The target is the DUF2383 domain-containing protein from Marinagarivorans cellulosilyticus.

Target sequence: MNTTAAAPLKSLVQTLNDSIEFYRTAAQKAENESYRQAFKEMGDTHVLAKAYLQPYLVMQTGAAEEGHTFGGALHHRYIEMQDSTNLDHDRTLLRQLSEVEDITLNMMEVTAAVSKNAMVAMVIKGLMPQMKKCRERVLGLTQINDIAC

Starting minibinder sequence: MEEIEKKIEEMMERAQSLPPKAFRALQSFTGGGDSSGSIEKILEEYDEFLKELSELVKELKKIEKEEEQ

Backbone model:
Amino acid sequence: MNTTAAAPLKSLVQTLNDSIEFYRTAAQKAENESYRQAFKEMGDTHVLAKAYLQPYLVMQTGAAEEGHTFGGALHHRYIEMQDSTNLDHDRTLLRQLSEVEDITLNMMEVTAAVSKNAMVAMVIKGLMPQMKKCRERVLGLTQINDIAC
Amino acid sequence: MEEIEKKIEEMMERAQSLPPKAFRALQSFTGGGDSSGSIEKILEEYDEFLKELSELVKELKKIEKEEEQ
Repeated sequence: MNTTAAAPLKSLVQTLNDSIEFYRTAAQKAENESYRQAFKEMGDTHVLAKAYLQPYLVMQTGAAEEGHTFGGALHHRYIEMQDSTNLDHDRTLLRQLSEVEDITLNMMEVTAAVSKNAMVAMVIKGLMPQMKKCRERVLGLTQINDIAC
Repeated sequence: MEEIEKKIEEMMERAQSLPPKAFRALQSFTGGGDSSGSIEKILEEYDEFLKELSELVKELKKIEKEEEQ
């Protein structure tokens, strides 16, 4: 029961703008070198998803979503909180990225389901495998980090 | 009118090829240094593409409005 029939491609692109910035920041802050590379690669995947979707937003509204949008207030609160007090950087980054991935995939699924434009839905569905691999990668890194021995 | 719609169709076909090219450029970007010059060119090309598409879409909407009187 969802009033998001008009919660459209713009919100998804804004979410991607937020997640791209989160991954960029996480890559700079990660202490583990392999995590830094993984976060950059996953951020690049989000950039790819945004790039496929922007032309359809232009078709819809006449303009690209150019704004640096920090519309994800939860996203910014996590970064701010991490900078001020967190001593377990890499574990905290992985947990936050898991939340970012869940939010992003949920927005993609919702947008595809409510989109009135079948082409947008098809593009989102075509992107889903790559985006799901990002989530799987974060989960895999989290499991390795948690196992310790 | 028909020319504008045809141009938009061509641009949307190009849109499918630009994102993979940008993704490859971003991955090579981690190589550091001045190799970022090729990434900047690709991002600029994509930005110009989006501006051009935006102008055509606005023009089409303007023509559609004139047809409604």

Every structure and every verdict on binding here came from prediction, not measurement.

## Variant 1

I8L/P19A/P20F/K58A in the binder weakened predicted binding. In the starting design, Ile8 had rested on the target's Met59, both prolines on its Tyr52, and Lys58 on its Gly62. The variant could not be placed reliably, so we could not see which change mattered. The starting design remained the incumbent.

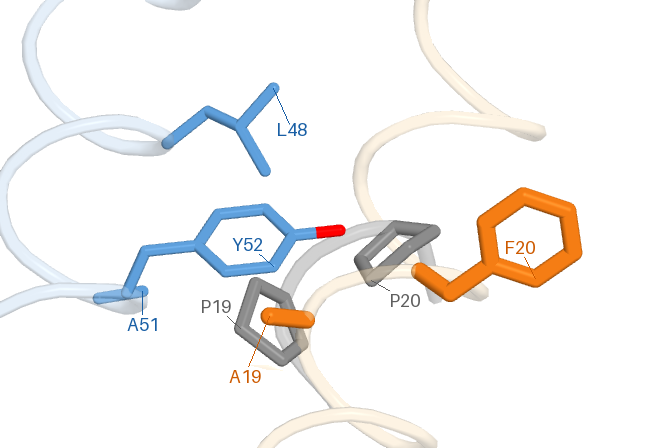
P19A/P20F near the target's Leu48, Ala51 and Tyr52, with old side chains gray, new ones orange and target residues blue. In every panel, a dashed line is a polar contact in that particular model; a bond that most other predictions lack is treated as absent in the text.

## Variant 2

Once A15F/P19N was introduced, the modelled interaction strengthened. Ala15 had reached only the target's Pro55, whereas the larger phenylalanine also lay against Tyr52 and Tyr56. Asn19 kept the proline's contact with Tyr52 and added a hydrogen bond to it through the backbone. The binder's Ala22 and Phe23 engaged that tyrosine too, and its Phe29 met the target's Leu48. Fuller coverage of this aromatic patch probably helped, and both swaps were carried forward.

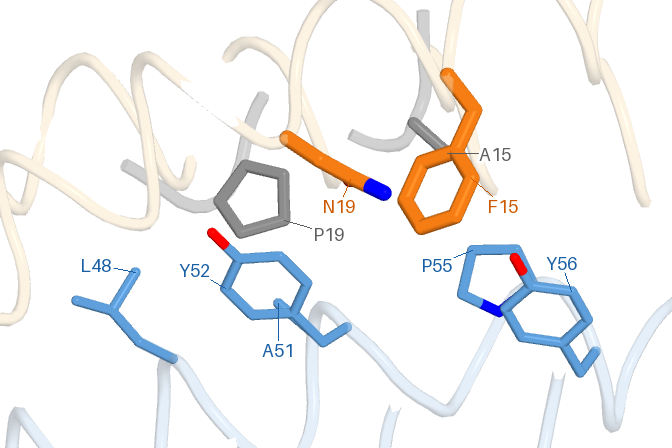
A15F/P19N beside the target's Tyr52, Pro55 and Tyr56.

## Variant 3

With S54A/V57E, the binder ranked far below the incumbent in predicted binding. Ser54 had hydrogen-bonded to the backbone of the target's Gly62, and Val57 had nestled against Met59 and Gly62. No dependable pose emerged, but removing a hydroxyl and putting a charge against methionine were both plausible costs.

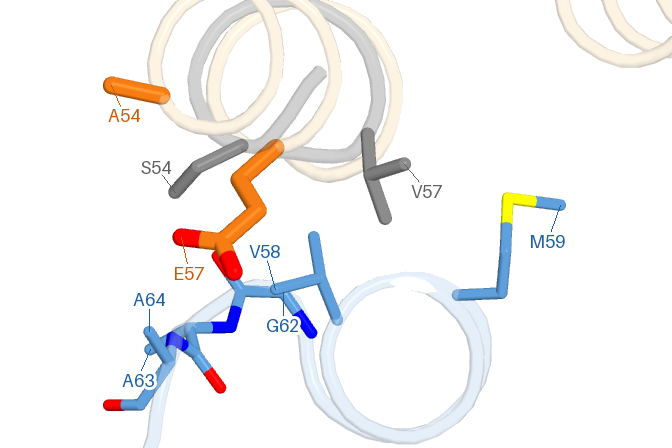
S54A/V57E laid onto the earlier pose, near the target's Val58, Met59 and Gly62.

## Variant 4

Predicted binding after F15P/I42V/F49Y/L50R was far worse than the incumbent's. The binder's Phe15, Phe49 and Leu50 had all gathered around the target's Pro55, while Ile42 only grazed Leu48. Proline tends to disrupt a helix, and arginine brought charge to a largely nonpolar contact. Either may have hurt, though the complex was too uncertain to tell.

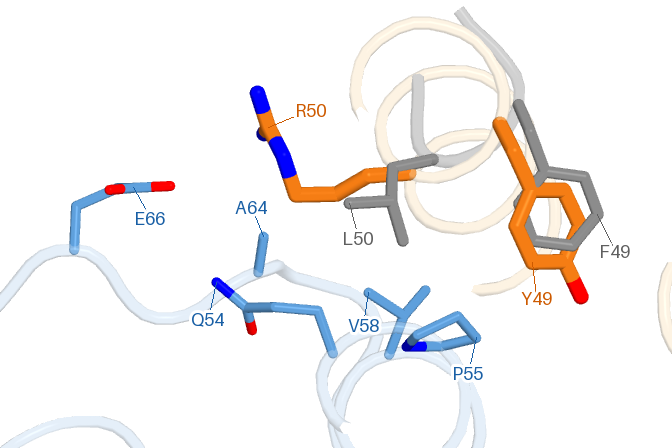
F49Y/L50R laid onto the earlier pose, near the target's Gln54, Pro55 and Val58.

## Variant 5

The computed interaction of the F23G/S54E variant gained strength over the incumbent. Where Ser54 had bonded to the backbone of the target's Gly62, the longer glutamate reached farther along that loop, lying against Ala63 and hydrogen-bonding to the backbone of Ala64.

There were losses too. Gly23 only brushed the target's Tyr52, without Phe23's backbone hydrogen bond. The binder's Asn19 also let go of Tyr52, and its Thr30 lost a hydrogen bond to the target's Gln130. The new grip on the loop may have outweighed these, though neither swap was tested alone. Both were kept.

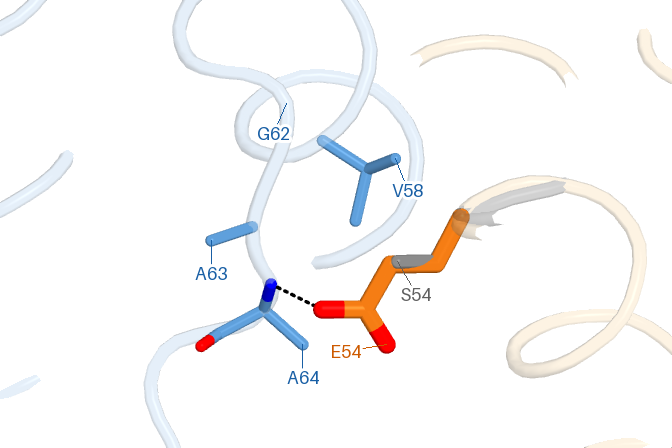
S54E beside the target's Gly62, Ala63 and Ala64.

## Variant 6

Engineered into the incumbent, M12N/T30Y/Y46F/K61E greatly loosened predicted binding and left no trustworthy pose. Met12 had covered the target's Pro55, Tyr56 and Met59, a greasy surface poorly matched to asparagine. Tyr46 had hydrogen-bonded to the backbone of the target's Ala51, which a phenylalanine side chain cannot do. Lys61 had leaned on the target's Thr61 and Gly62, while Thr30 had no stable partner.

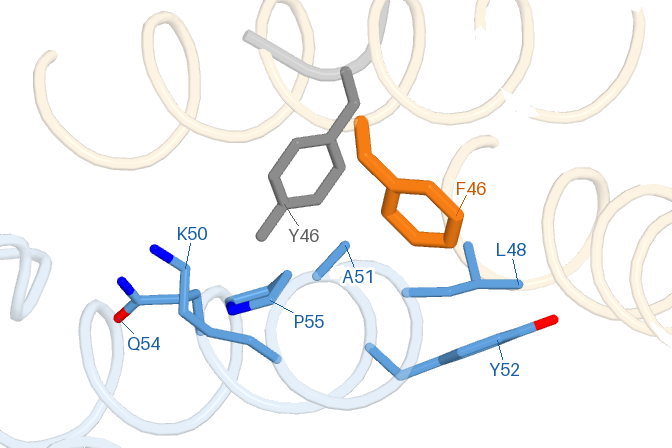
Y46F near the target's Ala51, Gln54 and Pro55.

## Variant 7

F15M/V57L/K58Y/K61M in the binder sharply weakened predicted binding. The swaps removed the ring lying on the target's Tyr52, Pro55 and Tyr56, enlarged the valine against Val58, and replaced the lysines beside Gly62. Every new residue was largely hydrophobic, so that property alone seemed insufficient. Without a credible placement, the cause stayed open.

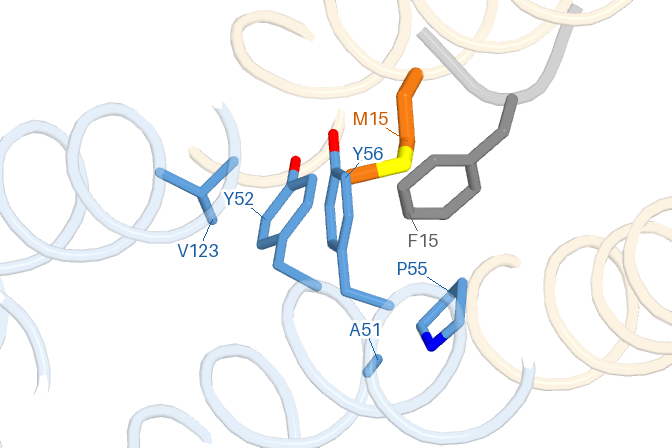
F15M near the target's Tyr52, Pro55 and Tyr56.

## Variant 8

Once I8F/A22V was introduced, the modelled interaction weakened greatly. Ile8 had sat against the target's Met59, and Ala22 had just skimmed its Tyr52. Both replacements were bulkier, and valine is less comfortable in a helix than alanine. Crowding or helix strain was conceivable, but no reliable structure was available to check.

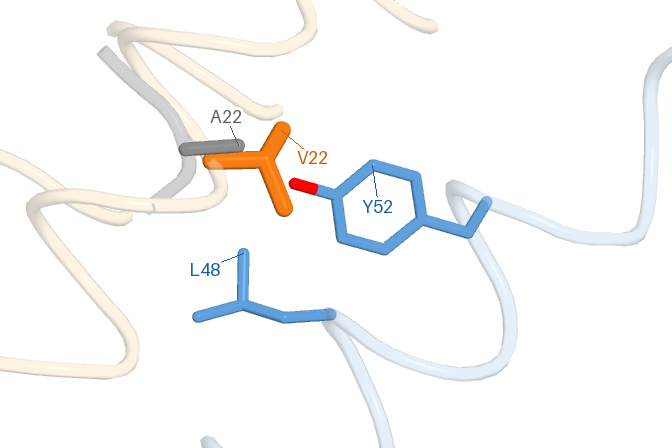
A22V near the target's Leu48 and Tyr52.

## Variant 9

With L50A/K61R, the binder ranked far below the incumbent in predicted binding, and its position became uncertain. Leu50 had pressed against the target's Gln54 and Pro55, and alanine would probably leave a gap there. Arginine preserved the charge of Lys61, next to the target's Thr61 and Gly62, but could not be cleared of blame.

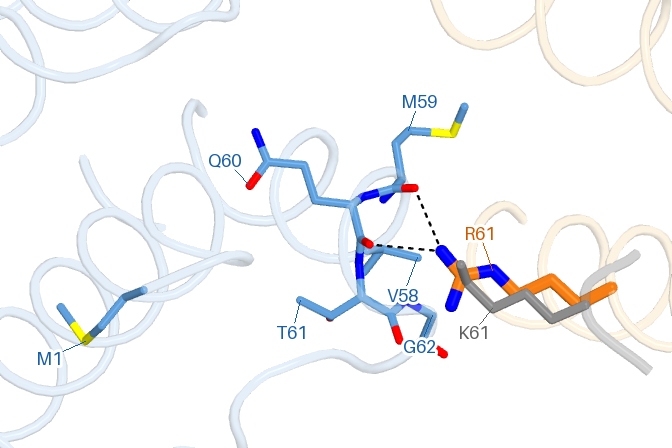
K61R near the target's Gln60, Thr61 and Gly62.

## Variant 10

Predicted binding after P20A/A25I was better than the incumbent's. Neither original residue had a steady hold on the target. Ala20 still had none, but Ile25 reached the target's Leu48, a natural partner for a branched hydrocarbon. Removing the proline may also have relaxed the first helix.

The binder's Asn19 recovered its contact and backbone hydrogen bond with the target's Tyr52, and Phe29 settled against Thr45. Meanwhile, the binder's Ile8 left the target's Met59, and Met12 left Pro55 and Tyr56. This variant became the incumbent.

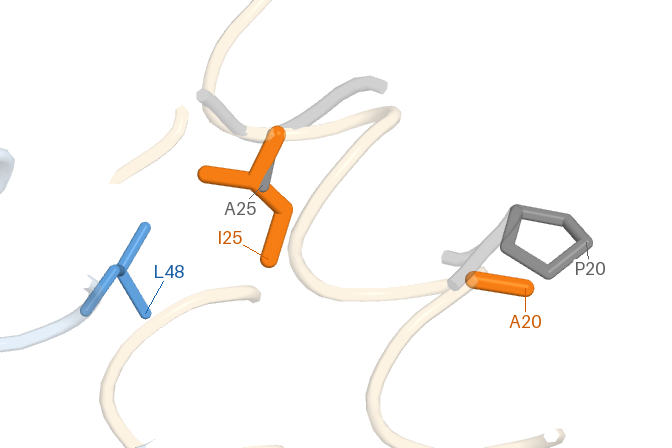
P20A/A25I with the target's Leu48.

## Variant 11

The computed interaction of the F15M/F49P/L50N/V57M variant lost much strength against the incumbent. Phe15, Phe49 and Leu50 had all touched the target's Pro55, and Val57 its Val58. A proline within the second helix and a polar residue at 50 were reasonable suspects, although the model offered no convincing pose.

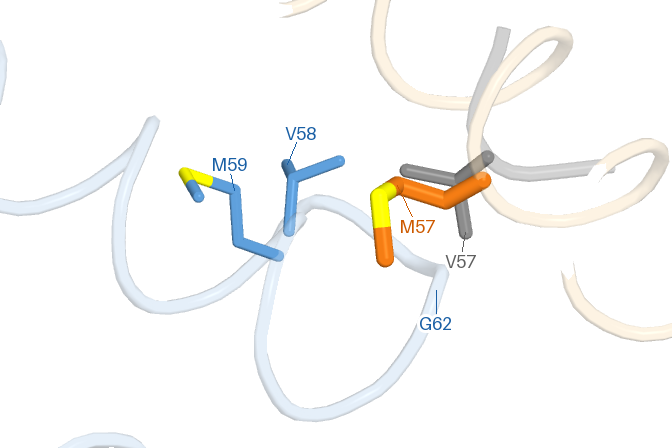
V57M near the target's Val58, Met59 and Gly62.

## Variant 12

Engineered into the incumbent, A22N/G23A/F29Y/K61Y loosened predicted binding. Ala22 had rested on the target's Tyr52 and Gly23 had made a backbone hydrogen bond with it, but neither replacement held on. Tyr29 merely grazed the target's Asp44 and Thr45, where phenylalanine had sat snugly, and position 61 remained marginal.

The binder's Asn19 also lost its hydrogen bond, and Ile25 and Leu26 slipped off the target's Leu48 and Thr45. New contacts from the binder's Ile8, Phe15 and Leu43 apparently did not compensate, suggesting that this stretch of the first helix needed a close fit.

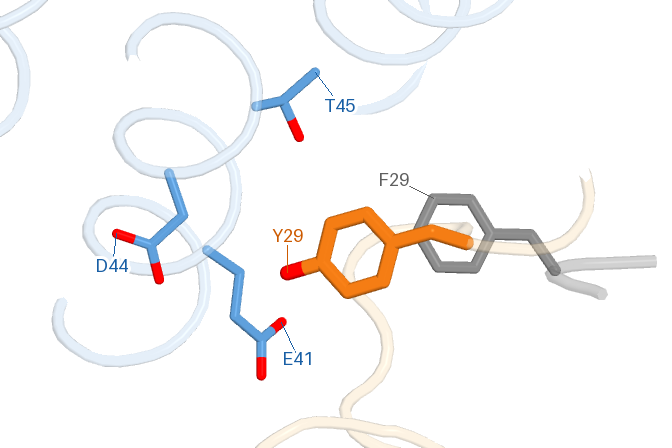
F29Y near the target's Glu41, Asp44 and Thr45, with the old binder laid onto the new pose.

## Variant 13

F15Q/S35Y/L43E/F49I in the binder strengthened predicted binding. Gln15 gave up the phenylalanine's contact with the target's Tyr56, but stayed on Pro55 and hydrogen-bonded to the backbone of Ala51. Glu43 kept the leucine's contact with the target's Val47 while forming a salt bridge with Arg24.

In the binder's loop, Tyr35 lightly touched the target's Gln37 and Glu41, and in the second helix Ile49 lost Phe49's hold on Pro55. The binder's Met12 returned to Pro55 and Tyr56, and its Ala22 met Leu48. Polar groups with well-placed partners seemed a likely source of the gain, though credit could not be divided. All four swaps were carried forward.

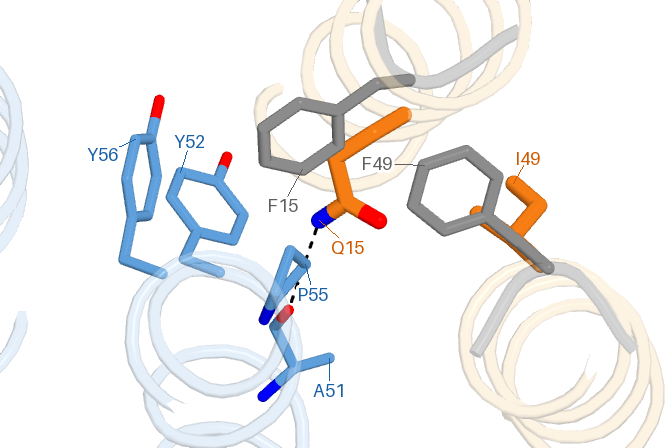
F15Q/F49I near the target's Ala51, Pro55 and Tyr56.

## Variant 14

Once K41Q/K61R was introduced, the modelled interaction weakened. Binder position 41 had no consistent contact before or after. Lys61 had only skimmed the target from Met59 to Gly62, whereas arginine lay on Thr61 and hydrogen-bonded to the backbones of Gln60 and Thr61. These added contacts did not explain the decline.

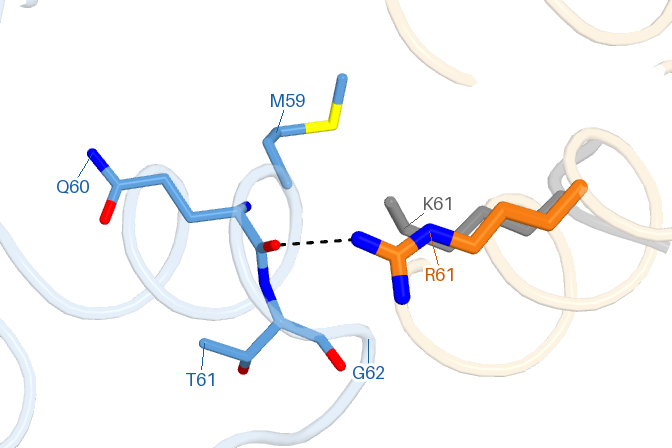
K61R beside the target's Gln60, Thr61 and Gly62.

## Variant 15

With I39L/K61R, the binder ranked below the incumbent in predicted binding. Arg61 made the same backbone bonds as before. In the binder's loop, Ile39 had spanned the target's Asp44, Val47 and Leu48, but leucine kept only Asp44.

The binder's Asn19 lost its hydrogen bond to the target's Tyr52, Ala22 left Leu48, and Leu26 shifted from Thr45 to Asp44. Tyr35 gained a hydrogen bond to that aspartate, and Asn19 reached Ala51. Isoleucine's shape may have suited this site better, although the arginine could also have been responsible.

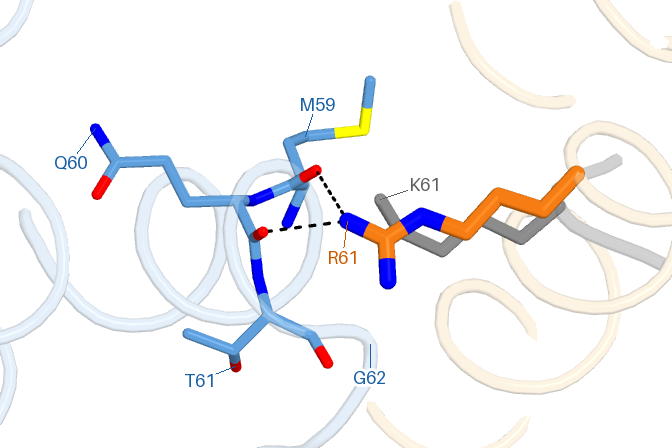
K61R with the target's Met59, Gln60 and Thr61.

## Variant 16

Predicted binding after F29L/V57F was far worse than the incumbent's. Leu29 kept the target's Glu41 and Asp44, but lost Thr45 and the backbone hydrogen bond with Arg137. Phe57 stayed on the target's Met59 and traded Val58 for Thr61 and Gly62, while the binder's Leu50 came away from Val58 and Ala64. Perhaps one side chain was too small for its site and the other too large.

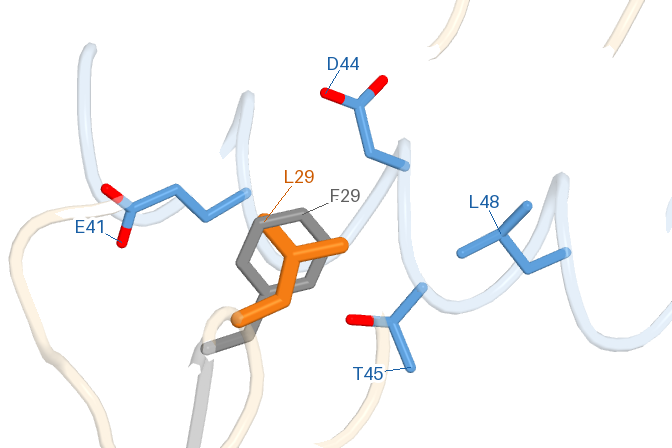
F29L beside the target's Glu41, Asp44 and Thr45.

## Variant 17

The computed interaction of the I8T/E43Q variant lost much strength against the incumbent. Thr8 actually met the target's Met59 more firmly than isoleucine had. Gln43 stayed on the target's Val47 but, being neutral, lost the salt bridge with Arg24. The binder's Glu54 also lost contact with the target's Ala63. The missing charge was the simplest explanation, though it was not isolated.

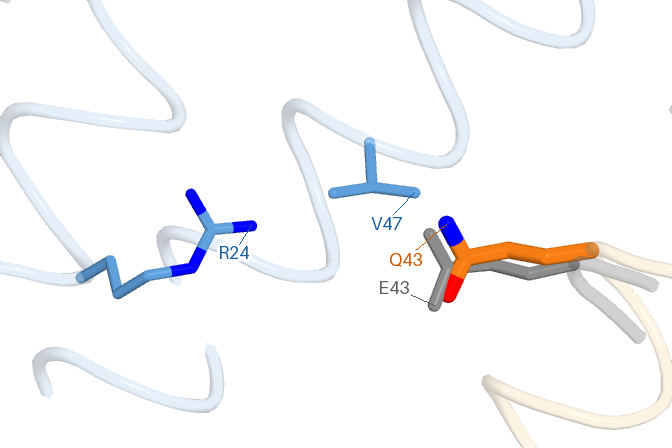
E43Q beside the target's Arg24 and Val47.

## What the predictions favored

Variant 13 was the best overall, with a confidently modelled interface and far better predicted binding than the start.

Final sequence: MEEIEKKIEEMMERQQSLNAKAGRILQSFTGGGDYSGSIEKIEEEYDEILKELEELVKELKKIEKEEEQ

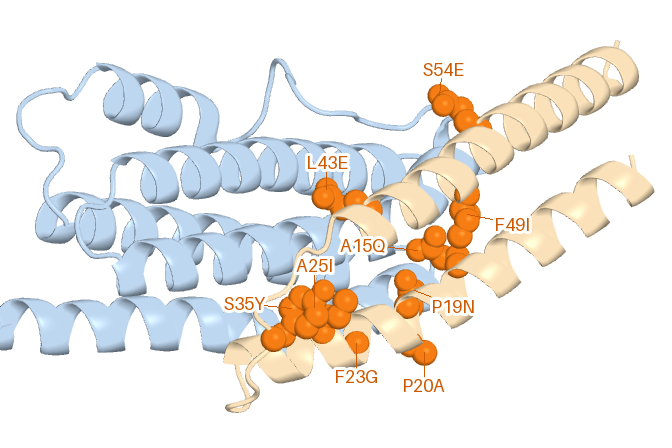
The final complex, with the target pale blue, the binder pale orange and side chains that differ from the start as orange spheres.

The predictions favored nonpolar cover for the target's Pro55, Val58 and Met59, shared among the binder's Met12, Leu50, Leu53 and Val57. Around the target's Thr45, Val47 and Leu48, they favored close fitting by Leu26, Phe29 and Ile39. Near the target's Tyr52, the best design kept binder positions 22 and 23 small, with Asn19 and Gly23 making backbone hydrogen bonds.

Polar side chains were favored where partners were available: the binder's Gln15 at the backbone of the target's Ala51, Glu54 at the backbone of Ala64, and Glu43 opposite Arg24.

Because swaps always came in groups, the warnings were tentative. The predictions argued against replacing the binder's Ile8, Phe29, Leu50 or Val57, adding helical prolines, or neutralizing Glu43. Every variant that replaced the binder's Lys61 also fell behind, even when it made extra hydrogen bonds.